User: The target is a Streptomyces protein with an LmrA/YxaF-like transcriptional regulator C-terminal domain, and this sequence may cover just one domain. The site is mostly helical, with some loop residues.

Target: MAAAEAFARWRSLVHDKLRSSGISESYAHDLAHTVISAIEGAELAAQVFRSKEPLEIAGKRLARLITLHQ

Starting antibody Fv: VH: QVQLVQSGAEVKKPGASVKVSCKASGYTFTYNNINWVRQAPGQGLEWMGWISLNSGITNYAQKVQGRVTMTADTSTSTAYMDLRSLRSDDTAVYYCARLIFEDIPDGYTISAVWGQGTTVTVSS VL: DIVMTQTPLSLSVTPGQPASISCKSSQSVLILPGYTPLYWYLQKPGQPPQLLIYEASNRASGVPDRFSGSGSGTDFTLKISRVEAEDVGIYYCMQDFQSPRTFGQGTKVEIK

Folding the sequences together gives this model.
């Protein structure tokens, strides 16, 4: 419940950030979906290995991906 | 050397227009957006907007919406900011900038590139 | 618009002593874990601004390690572990969470 709400919020924020950078709706939709899928996988890895590192790495690398459109 | 070089100082009367140029050198012009930021005398920094050099899409701060046009000429690696209907409170130094810049796209070499600034004085 | 509030607005520091500057945003500027588009710039006297810290806590290229950024959500801090004469200027935080990009009002740092 809290995790699902967080992922939905993050997807919306990423989508809006990409749109505000001039990215097309279809590209913003696809990229935001991909970003959140990666975060979901990193969250699972963090739970399995009891470490925040997978999520922190994913966030930092995805930040670079998103900012390439700035 | 990565540089943004701006046009020279301007003195204008209220109601006139000013067009500031910003020429890029030492890197691929169309890679990142160009931002315009101004600073009134003794005041802080105020973001005015940006132009995407890839697509030509612009995003303007609401305060200047309707009075500003940002354009770019990729053949000369030059961005322009045209501010119309000038008022005395438009007196400022105008900067062009890549607020976040990555000359080597490795994701770890992050900096910024700012032009030297262009002083625009609006007085009657 | 997101309002960025800096404190203090002016800071006089003995050389070699630490300095700390606070930046508060009027709403969270977190996009996702690892991506908080909060930036710190320094404008030295007579110069255009230069980037010190990107995404809250990462030093920009060429920035000495005496500069560090921290914080999350709405509360951010820039620290200078030992202030040097070349650190004099006005420090600004900026958010790029949403348009318009907005700056704090600036913190002037002087040597005493």
């Amino acid at each position: 419940m809290a995790a699902a709400e967080a992922f939905a919020r993050w997807r919306s924020l990423v989508h809006d950030k990409l749109r505000s950078s001039g990215i097309s709706e279809s590209y913003a939709h696809d990229l935001a979906h991909t970003v959140i899928s990666a975060i979901e996988g990193a969250e699972l890895a963090a739970q399995v290995f009891r470490s925040k590192e997978p999520l922190e790495i994913a966030g930092k690398r995805l930040a670079r991906l998103i900012t390439l459109h700035q | 050397q990565v540089q943004l070089v701006q046009s020279g100082a301007e003195v204008k009367k209220p109601g006139a227009s000013v067009k500031v140029s910003c020429k890029a050198s030492g890197y691929t012009f169309t890679y990142n957006n160009i931002n315009w930021v101004r600073q009134a005398p003794g005041q802080g920094l105020e973001w005015m907007g940006w132009i995407s050099l890839n697509s030509g899409i612009t995003n303007y701060a609401q305060k200047v919406q309707g009075r500003v046009t940002m354009t770019a000429d990729t053949s000369t690696s030059t961005a322009y900011m045209d501010l119309r209907s000038l008022r005395s409170d438009d007196t400022a130094v105008y900067y062009c900038a890549r607020l976040i810049f990555e000359d080597i796209p490795d994701g770890y070499t992050i900096s910024a590139v700012w032009g030297q600034g262009t002083t625009v004085t609006v007085s009657s | 618009d997101i309002v960025m509030t800096q404190t203090p607005l002016s800071l006089s520091v003995t050389p070699g002593q630490p300095a700390s500057i606070s930046c508060k945003s009027s709403q969270s500027v977190l996009i996702l874990p690892g991506y908080t588009p909060l930036y710190w710039y320094l404008q030295k006297p007579g110069q255009p601004p230069q980037l010190l810290i990107y995404e809250a806590s990462n030093r920009a290229s060429g920035v000495p390690d005496r500069f560090s950024g921290s914080g999350s959500g709405t509360d951010f801090t820039l620290k200078i572990s030992r202030v040097e004469a070349e650190d004099v200027g006005i420090y600004y935080c900026m958010q790029d969470f949403q348009s318009p990009r907005t700056f704090g009002q600036g913190t002037k740092v002087e040597i005493k």

Model: Every structure here is a computational estimate, as is every gain, loss or tie; none is measured. Numbering runs sequentially along each chain, not by an antibody scheme.

User: How does light-chain D96E change affinity?

Model: It is predicted to lower it sharply. In CDR-L3, Asp96 makes a salt bridge and a backbone hydrogen bond with target Lys17. Glutamate keeps the charge but yields no reliable pose, suggesting that length matters.

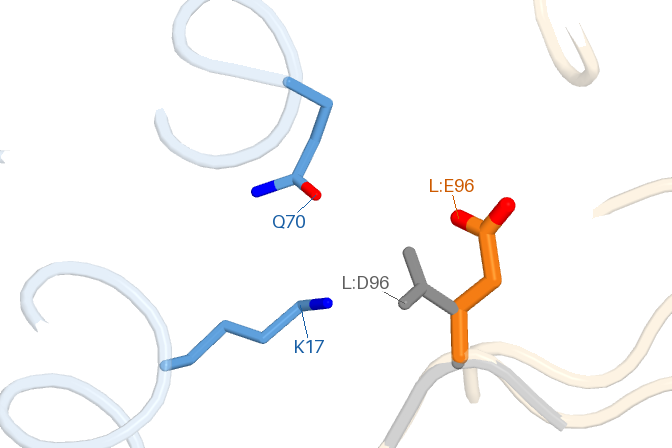
Light-chain D96E is overlaid on the baseline pose by target Lys17 and Gln70, with the old side chain gray, the new orange and the target blue. The close-ups each come from a single predicted structure, whose polar contacts are dashed; the text follows the consensus of the predictions, so the two can differ.

User: True or false: light-chain D96Q would boost affinity.

Model: False; predicted affinity plunges. Glutamine is longer and neutral, so it cannot keep the salt bridge to target Lys17. This candidate's placement is uncertain.

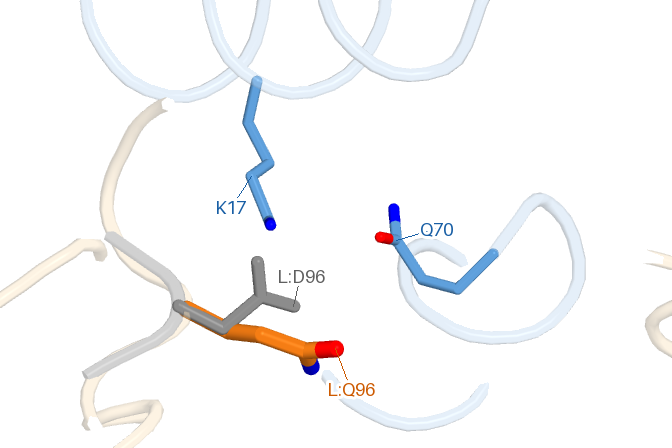
Light-chain D96Q is overlaid on the baseline pose by target Lys17 and Gln70.

User: Does heavy-chain G107R undermine what the baseline does well?

Model: Yes, severely, in the predictions. Gly107 in CDR-H3 grazes target Arg61 and Arg64. Arginine gives no dependable pose, perhaps because it brings bulk and positive charge to an already positive patch.

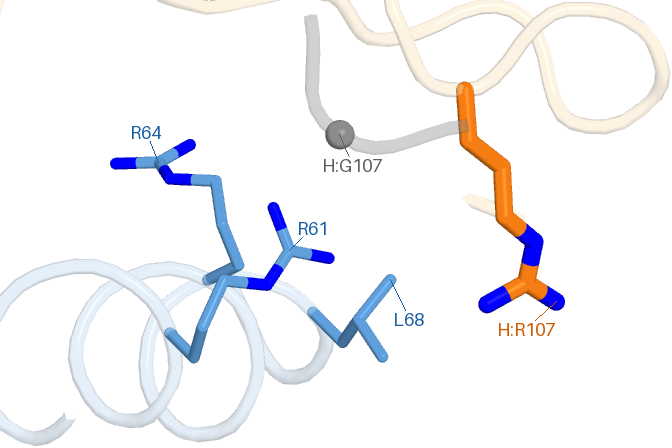
Heavy-chain G107R is overlaid on the baseline pose by target Arg61, Arg64 and Leu68.

User: Does light-chain F97W sacrifice binding strength?

Model: Yes, much of the predicted strength goes. Phe97 in CDR-L3 rests against target Leu13. Tryptophan's larger ring may not fit there, though the pose is too uncertain to tell.

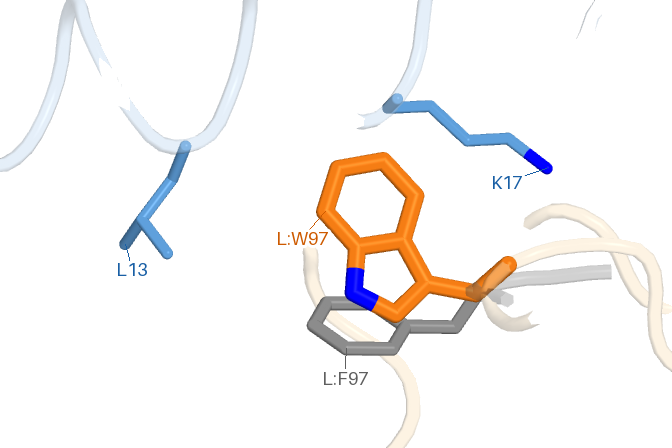
Light-chain F97W is shown with target Leu13 and Lys17.

User: Does light-chain L32I weaken the interaction?

Model: No, the modelled interaction tightens, and this candidate becomes the baseline. In CDR-L1, Leu32 meets target Trp10, Val35 and Ile39; isoleucine trades Val35 for Leu62. Branching nearer the backbone may suit this hydrophobic surface better.

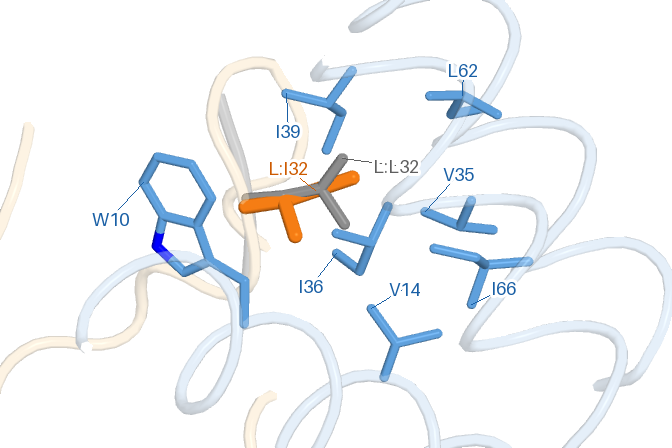
Light-chain L32I is shown with target residues including Trp10, Val35, Ile39 and Leu62.

User: Weaker or stronger: the binder with light-chain D96H?

Model: Far weaker, by prediction, with no trustworthy pose. A bulky, mostly neutral ring probably cannot replace aspartate as the partner of target Lys17.

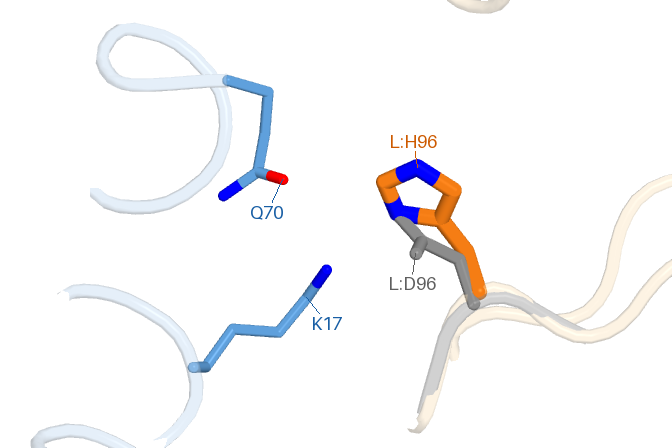
Light-chain D96H is overlaid on the baseline pose by target Lys17 and Gln70.

User: How does light-chain I31V change affinity?

Model: It is expected to lower it. Both side chains at this CDR-L1 position touch target Leu13 and Val14. Heavy-chain Tyr108 even gains contact with target Lys60, and light-chain Tyr35 with target Lys17. The contacts do not explain the loss, though smaller valine may fill the space less well.

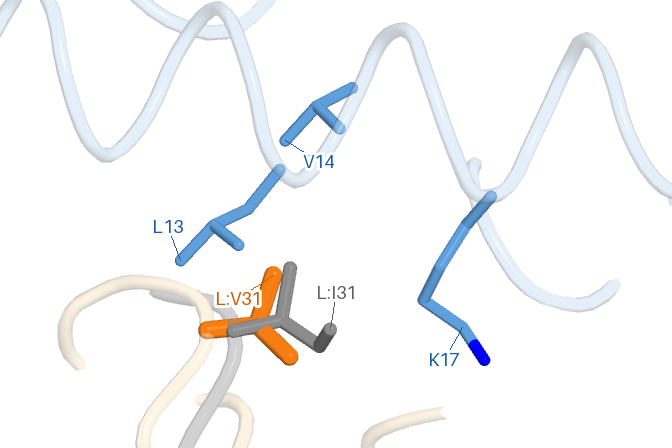
Light-chain I31V is shown with target Leu13, Val14 and Lys17.

User: True or false: heavy-chain I110P would boost affinity.

Model: False; computed affinity stays about level, so isoleucine remains. Proline preserves this CDR-H3 position's packing against target Arg64. Heavy-chain Glu102 and Gly107 gain contacts while light-chain Tyr35 loses target Thr67, with no clear net benefit.

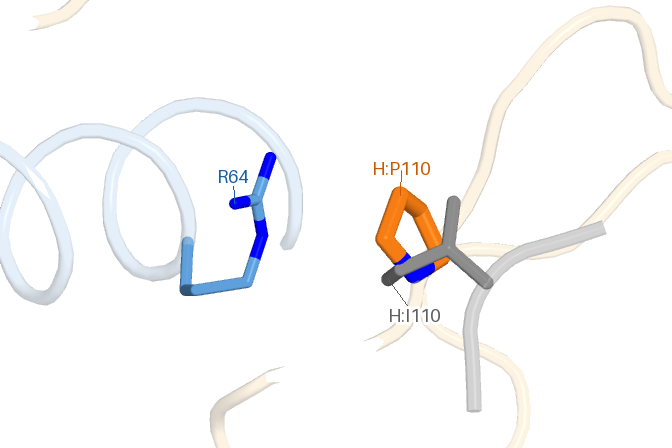
Heavy-chain I110P is shown with target Arg64.

User: Does light-chain R101Q undermine the baseline?

Model: Yes, predicted binding suffers greatly, and no reliable pose emerges. Arg101 in CDR-L3 hydrogen-bonds to target Gln70 but sits near the like charge of target Lys17. Glutamine would remove that repulsion, so arginine's reach and bonding seem to matter more.

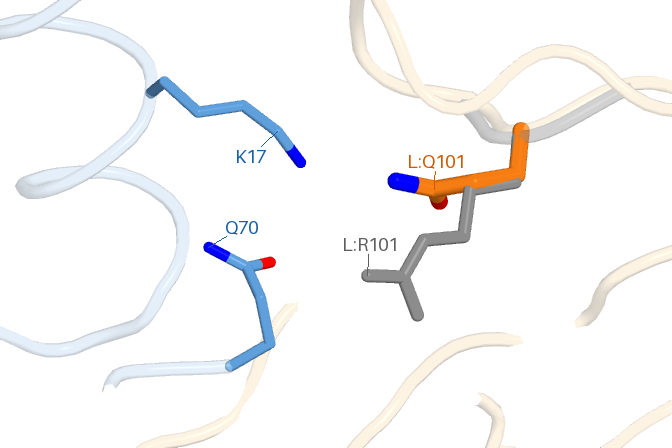
Light-chain R101Q is overlaid on the baseline pose by target Lys17 and Gln70.

User: Does light-chain L30F sacrifice binding strength?

Model: No, predicted strength improves, and the swap joins the baseline. Leu30 in CDR-L1 only brushes target Leu13; phenylalanine brushes Trp10 too, while heavy-chain Ile57 loses target Gly22. Such faint contacts leave the gain largely unexplained.

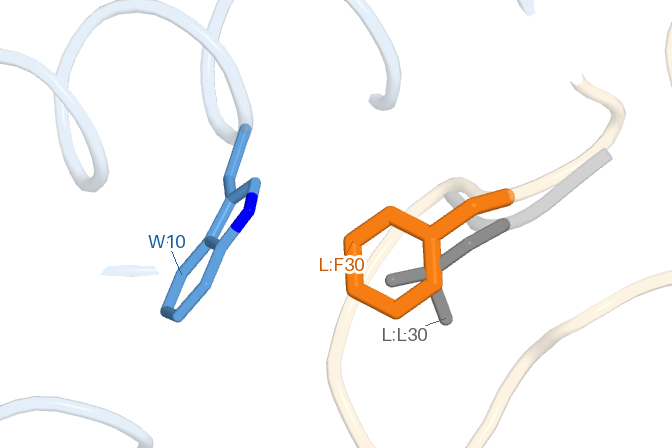
Light-chain L30F is shown with target Trp10.

User: Does heavy-chain I110F weaken the interaction?

Model: No, the modelled interaction is essentially unaffected, and the baseline stands. Phenylalanine lies against target Arg64, as isoleucine and proline do, suggesting that various nonpolar shapes serve here.

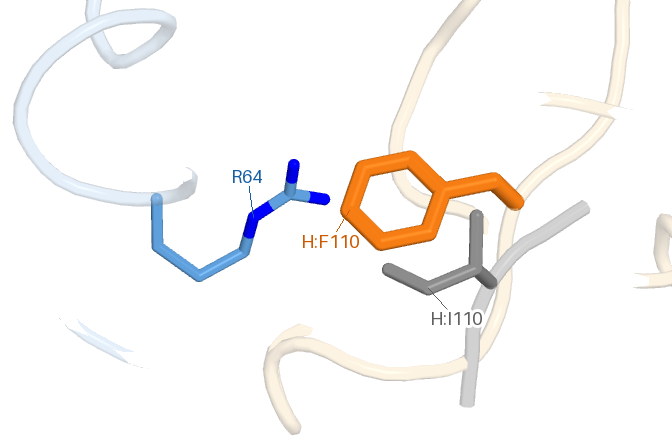
Heavy-chain I110F is shown with target Arg64.

User: Weaker or stronger: the binder with light-chain I31L?

Model: Weaker, the predictions say. In the current baseline, Ile31 touches target Leu13 and Lys17. Leucine keeps both and adds target Val14 and a backbone hydrogen bond to Trp10, so the contacts do not account for the drop. Since valine also loses, isoleucine's exact shape may matter.

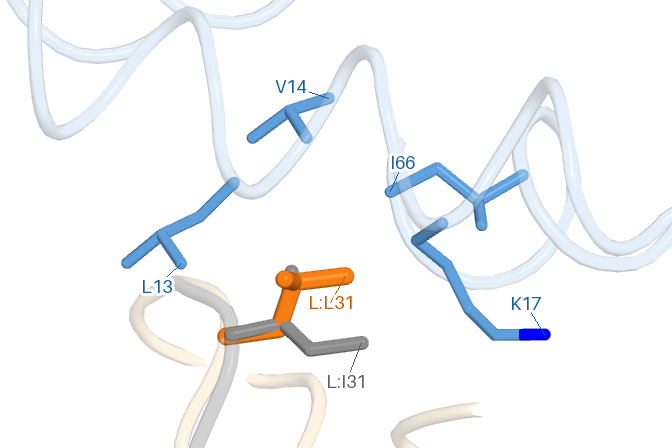
Light-chain I31L is shown with target Leu13, Val14, Lys17 and Ile66.

User: How does heavy-chain W50F change affinity?

Model: It is predicted to raise it, making this the new baseline. Trp50 in CDR-H2 touches target Ser21, whereas phenylalanine spans Ser20, Ser21 and Gly22. Heavy-chain Asn33 gains a hydrogen bond to the target's Ser21 backbone, and heavy-chain Ile57 regains target Gly22. The smaller ring may let this stretch settle closer.

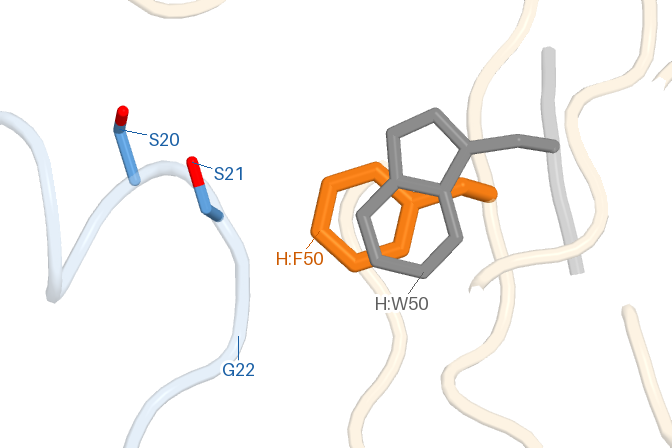
Heavy-chain W50F is shown with target Ser20, Ser21 and Gly22.

User: True or false: light-chain F97H would boost affinity.

Model: False; computed affinity falls steeply. Phenylalanine's packing against target Leu13 gives way to glancing contact with Leu13 and Lys17, and CDR-L1 contacts shift. Histidine is probably too small and polar for the spot.

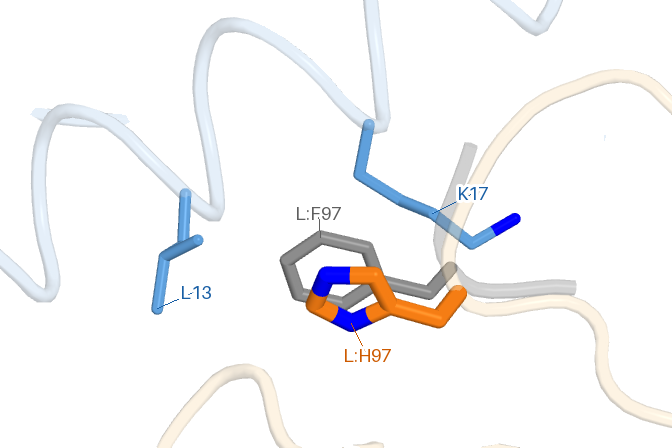
Light-chain F97H is shown with target Leu13 and Lys17.

User: Does light-chain R101L undermine the baseline?

Model: Yes, predicted binding is far worse. Arg101 now hydrogen-bonds to target Ser21 and the backbone of Ser20. Leucine's side chain can do neither, which may be why this candidate cannot be placed reliably.

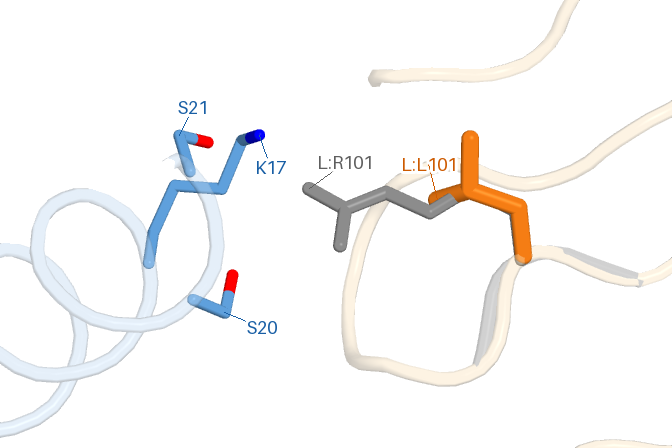
Light-chain R101L is overlaid on the baseline pose by target Lys17, Ser20 and Ser21.

User: Does light-chain F97D sacrifice binding strength?

Model: Yes, the expected loss is large. Aspartate gives up the packing against target Leu13 and only skims Lys17, forming no salt bridge. A nearby opposite charge apparently cannot make up for the hydrophobic fit.

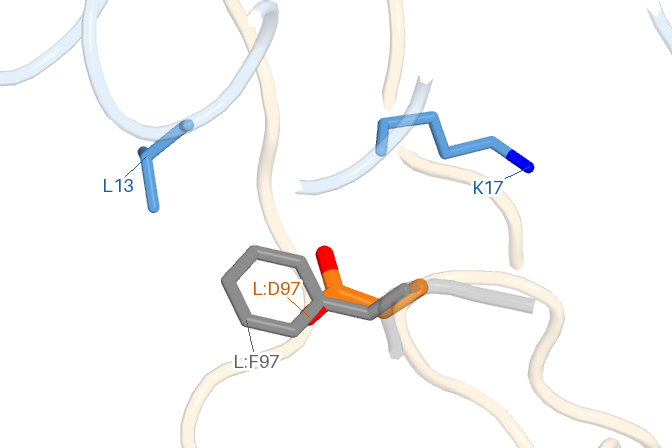
Light-chain F97D is shown with target Leu13 and Lys17.

User: Does heavy-chain N32Y weaken the interaction?

Model: No, it tightens in the prediction, and the swap is kept. Asn32 in CDR-H1 touches target Gln70 and hydrogen-bonds to its backbone. Tyrosine drops that bond but covers target Leu68, His69 and Gln70. Heavy-chain Tyr31 and Arg98 gain hydrogen bonds to target His69 and Gln70 respectively, and heavy-chain Glu102 gains a salt bridge to target Arg64. The broad ring may help seat the target's tail.

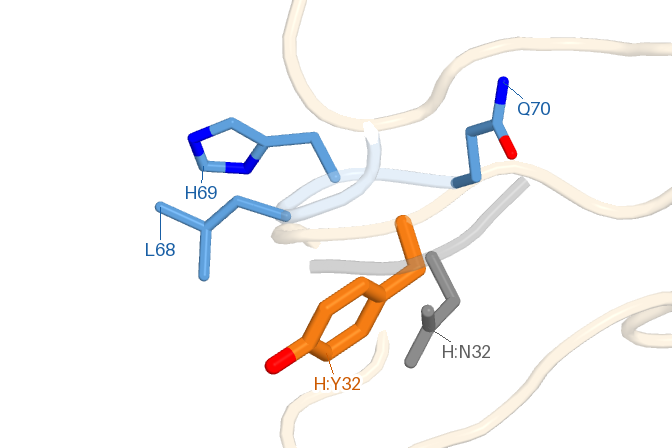
Heavy-chain N32Y is shown with target Leu68, His69 and Gln70.

User: Weaker or stronger: the binder with heavy-chain Y31Q?

Model: Neither, by prediction, so tyrosine stays. This CDR-H1 position keeps its backbone hydrogen bond to target His69, which plausibly depends little on the side chain. Heavy-chain Glu102 loses its salt bridge to target Arg64 at no evident cost.

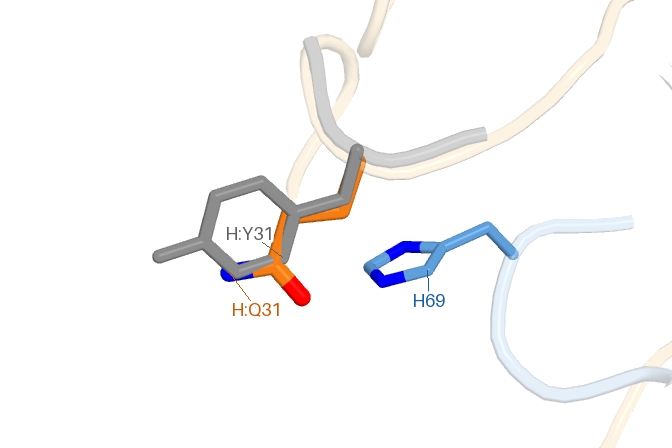
Heavy-chain Y31Q is shown with target His69.

User: Which candidate is best overall?

Model: The one combining light-chain L30F and L32I with heavy-chain N32Y and W50F. It is predicted to bind far better than the start, with a confidently modelled interface.

Final sequence: VH: QVQLVQSGAEVKKPGASVKVSCKASGYTFTYYNINWVRQAPGQGLEWMGFISLNSGITNYAQKVQGRVTMTADTSTSTAYMDLRSLRSDDTAVYYCARLIFEDIPDGYTISAVWGQGTTVTVSS VL: DIVMTQTPLSLSVTPGQPASISCKSSQSVFIIPGYTPLYWYLQKPGQPPQLLIYEASNRASGVPDRFSGSGSGTDFTLKISRVEAEDVGIYYCMQDFQSPRTFGQGTKVEIK

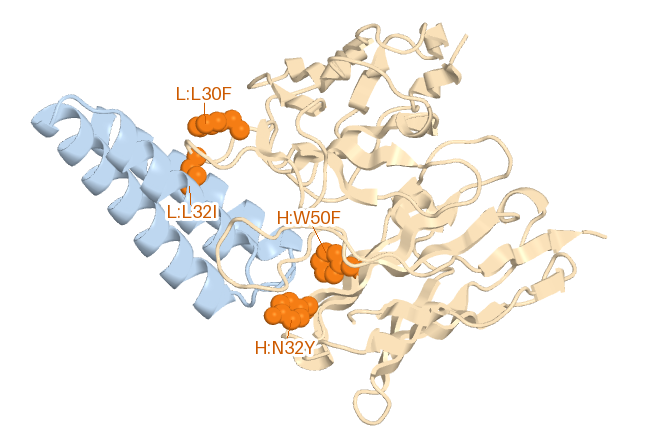
The final complex shows the target in pale blue and the binder in pale orange, with changed side chains as orange spheres.

User: What does this target want from a binder?

Model: On the light chain, the predictions favor a short acid, Asp96, at target Lys17; a hydrophobic ring, Phe97, on target Leu13; and a long hydrogen-bond donor, Arg101, by target Ser20 and Ser21. They prefer isoleucine at light-chain positions 31 and 32, against the hydrophobic helical surface, with Phe30 alongside.

On the heavy chain, they favor the compact aromatic Phe50 against target Ser20 to Gly22, and the broad Tyr32 over the target's tail. Heavy-chain positions 31 and 110 tolerate the swaps tried.

They argue against arginine at heavy-chain position 107, near target Arg61 and Arg64, and against replacing light-chain Ile31, Asp96, Phe97 or Arg101. At the first three, even close chemical relatives lower predicted affinity.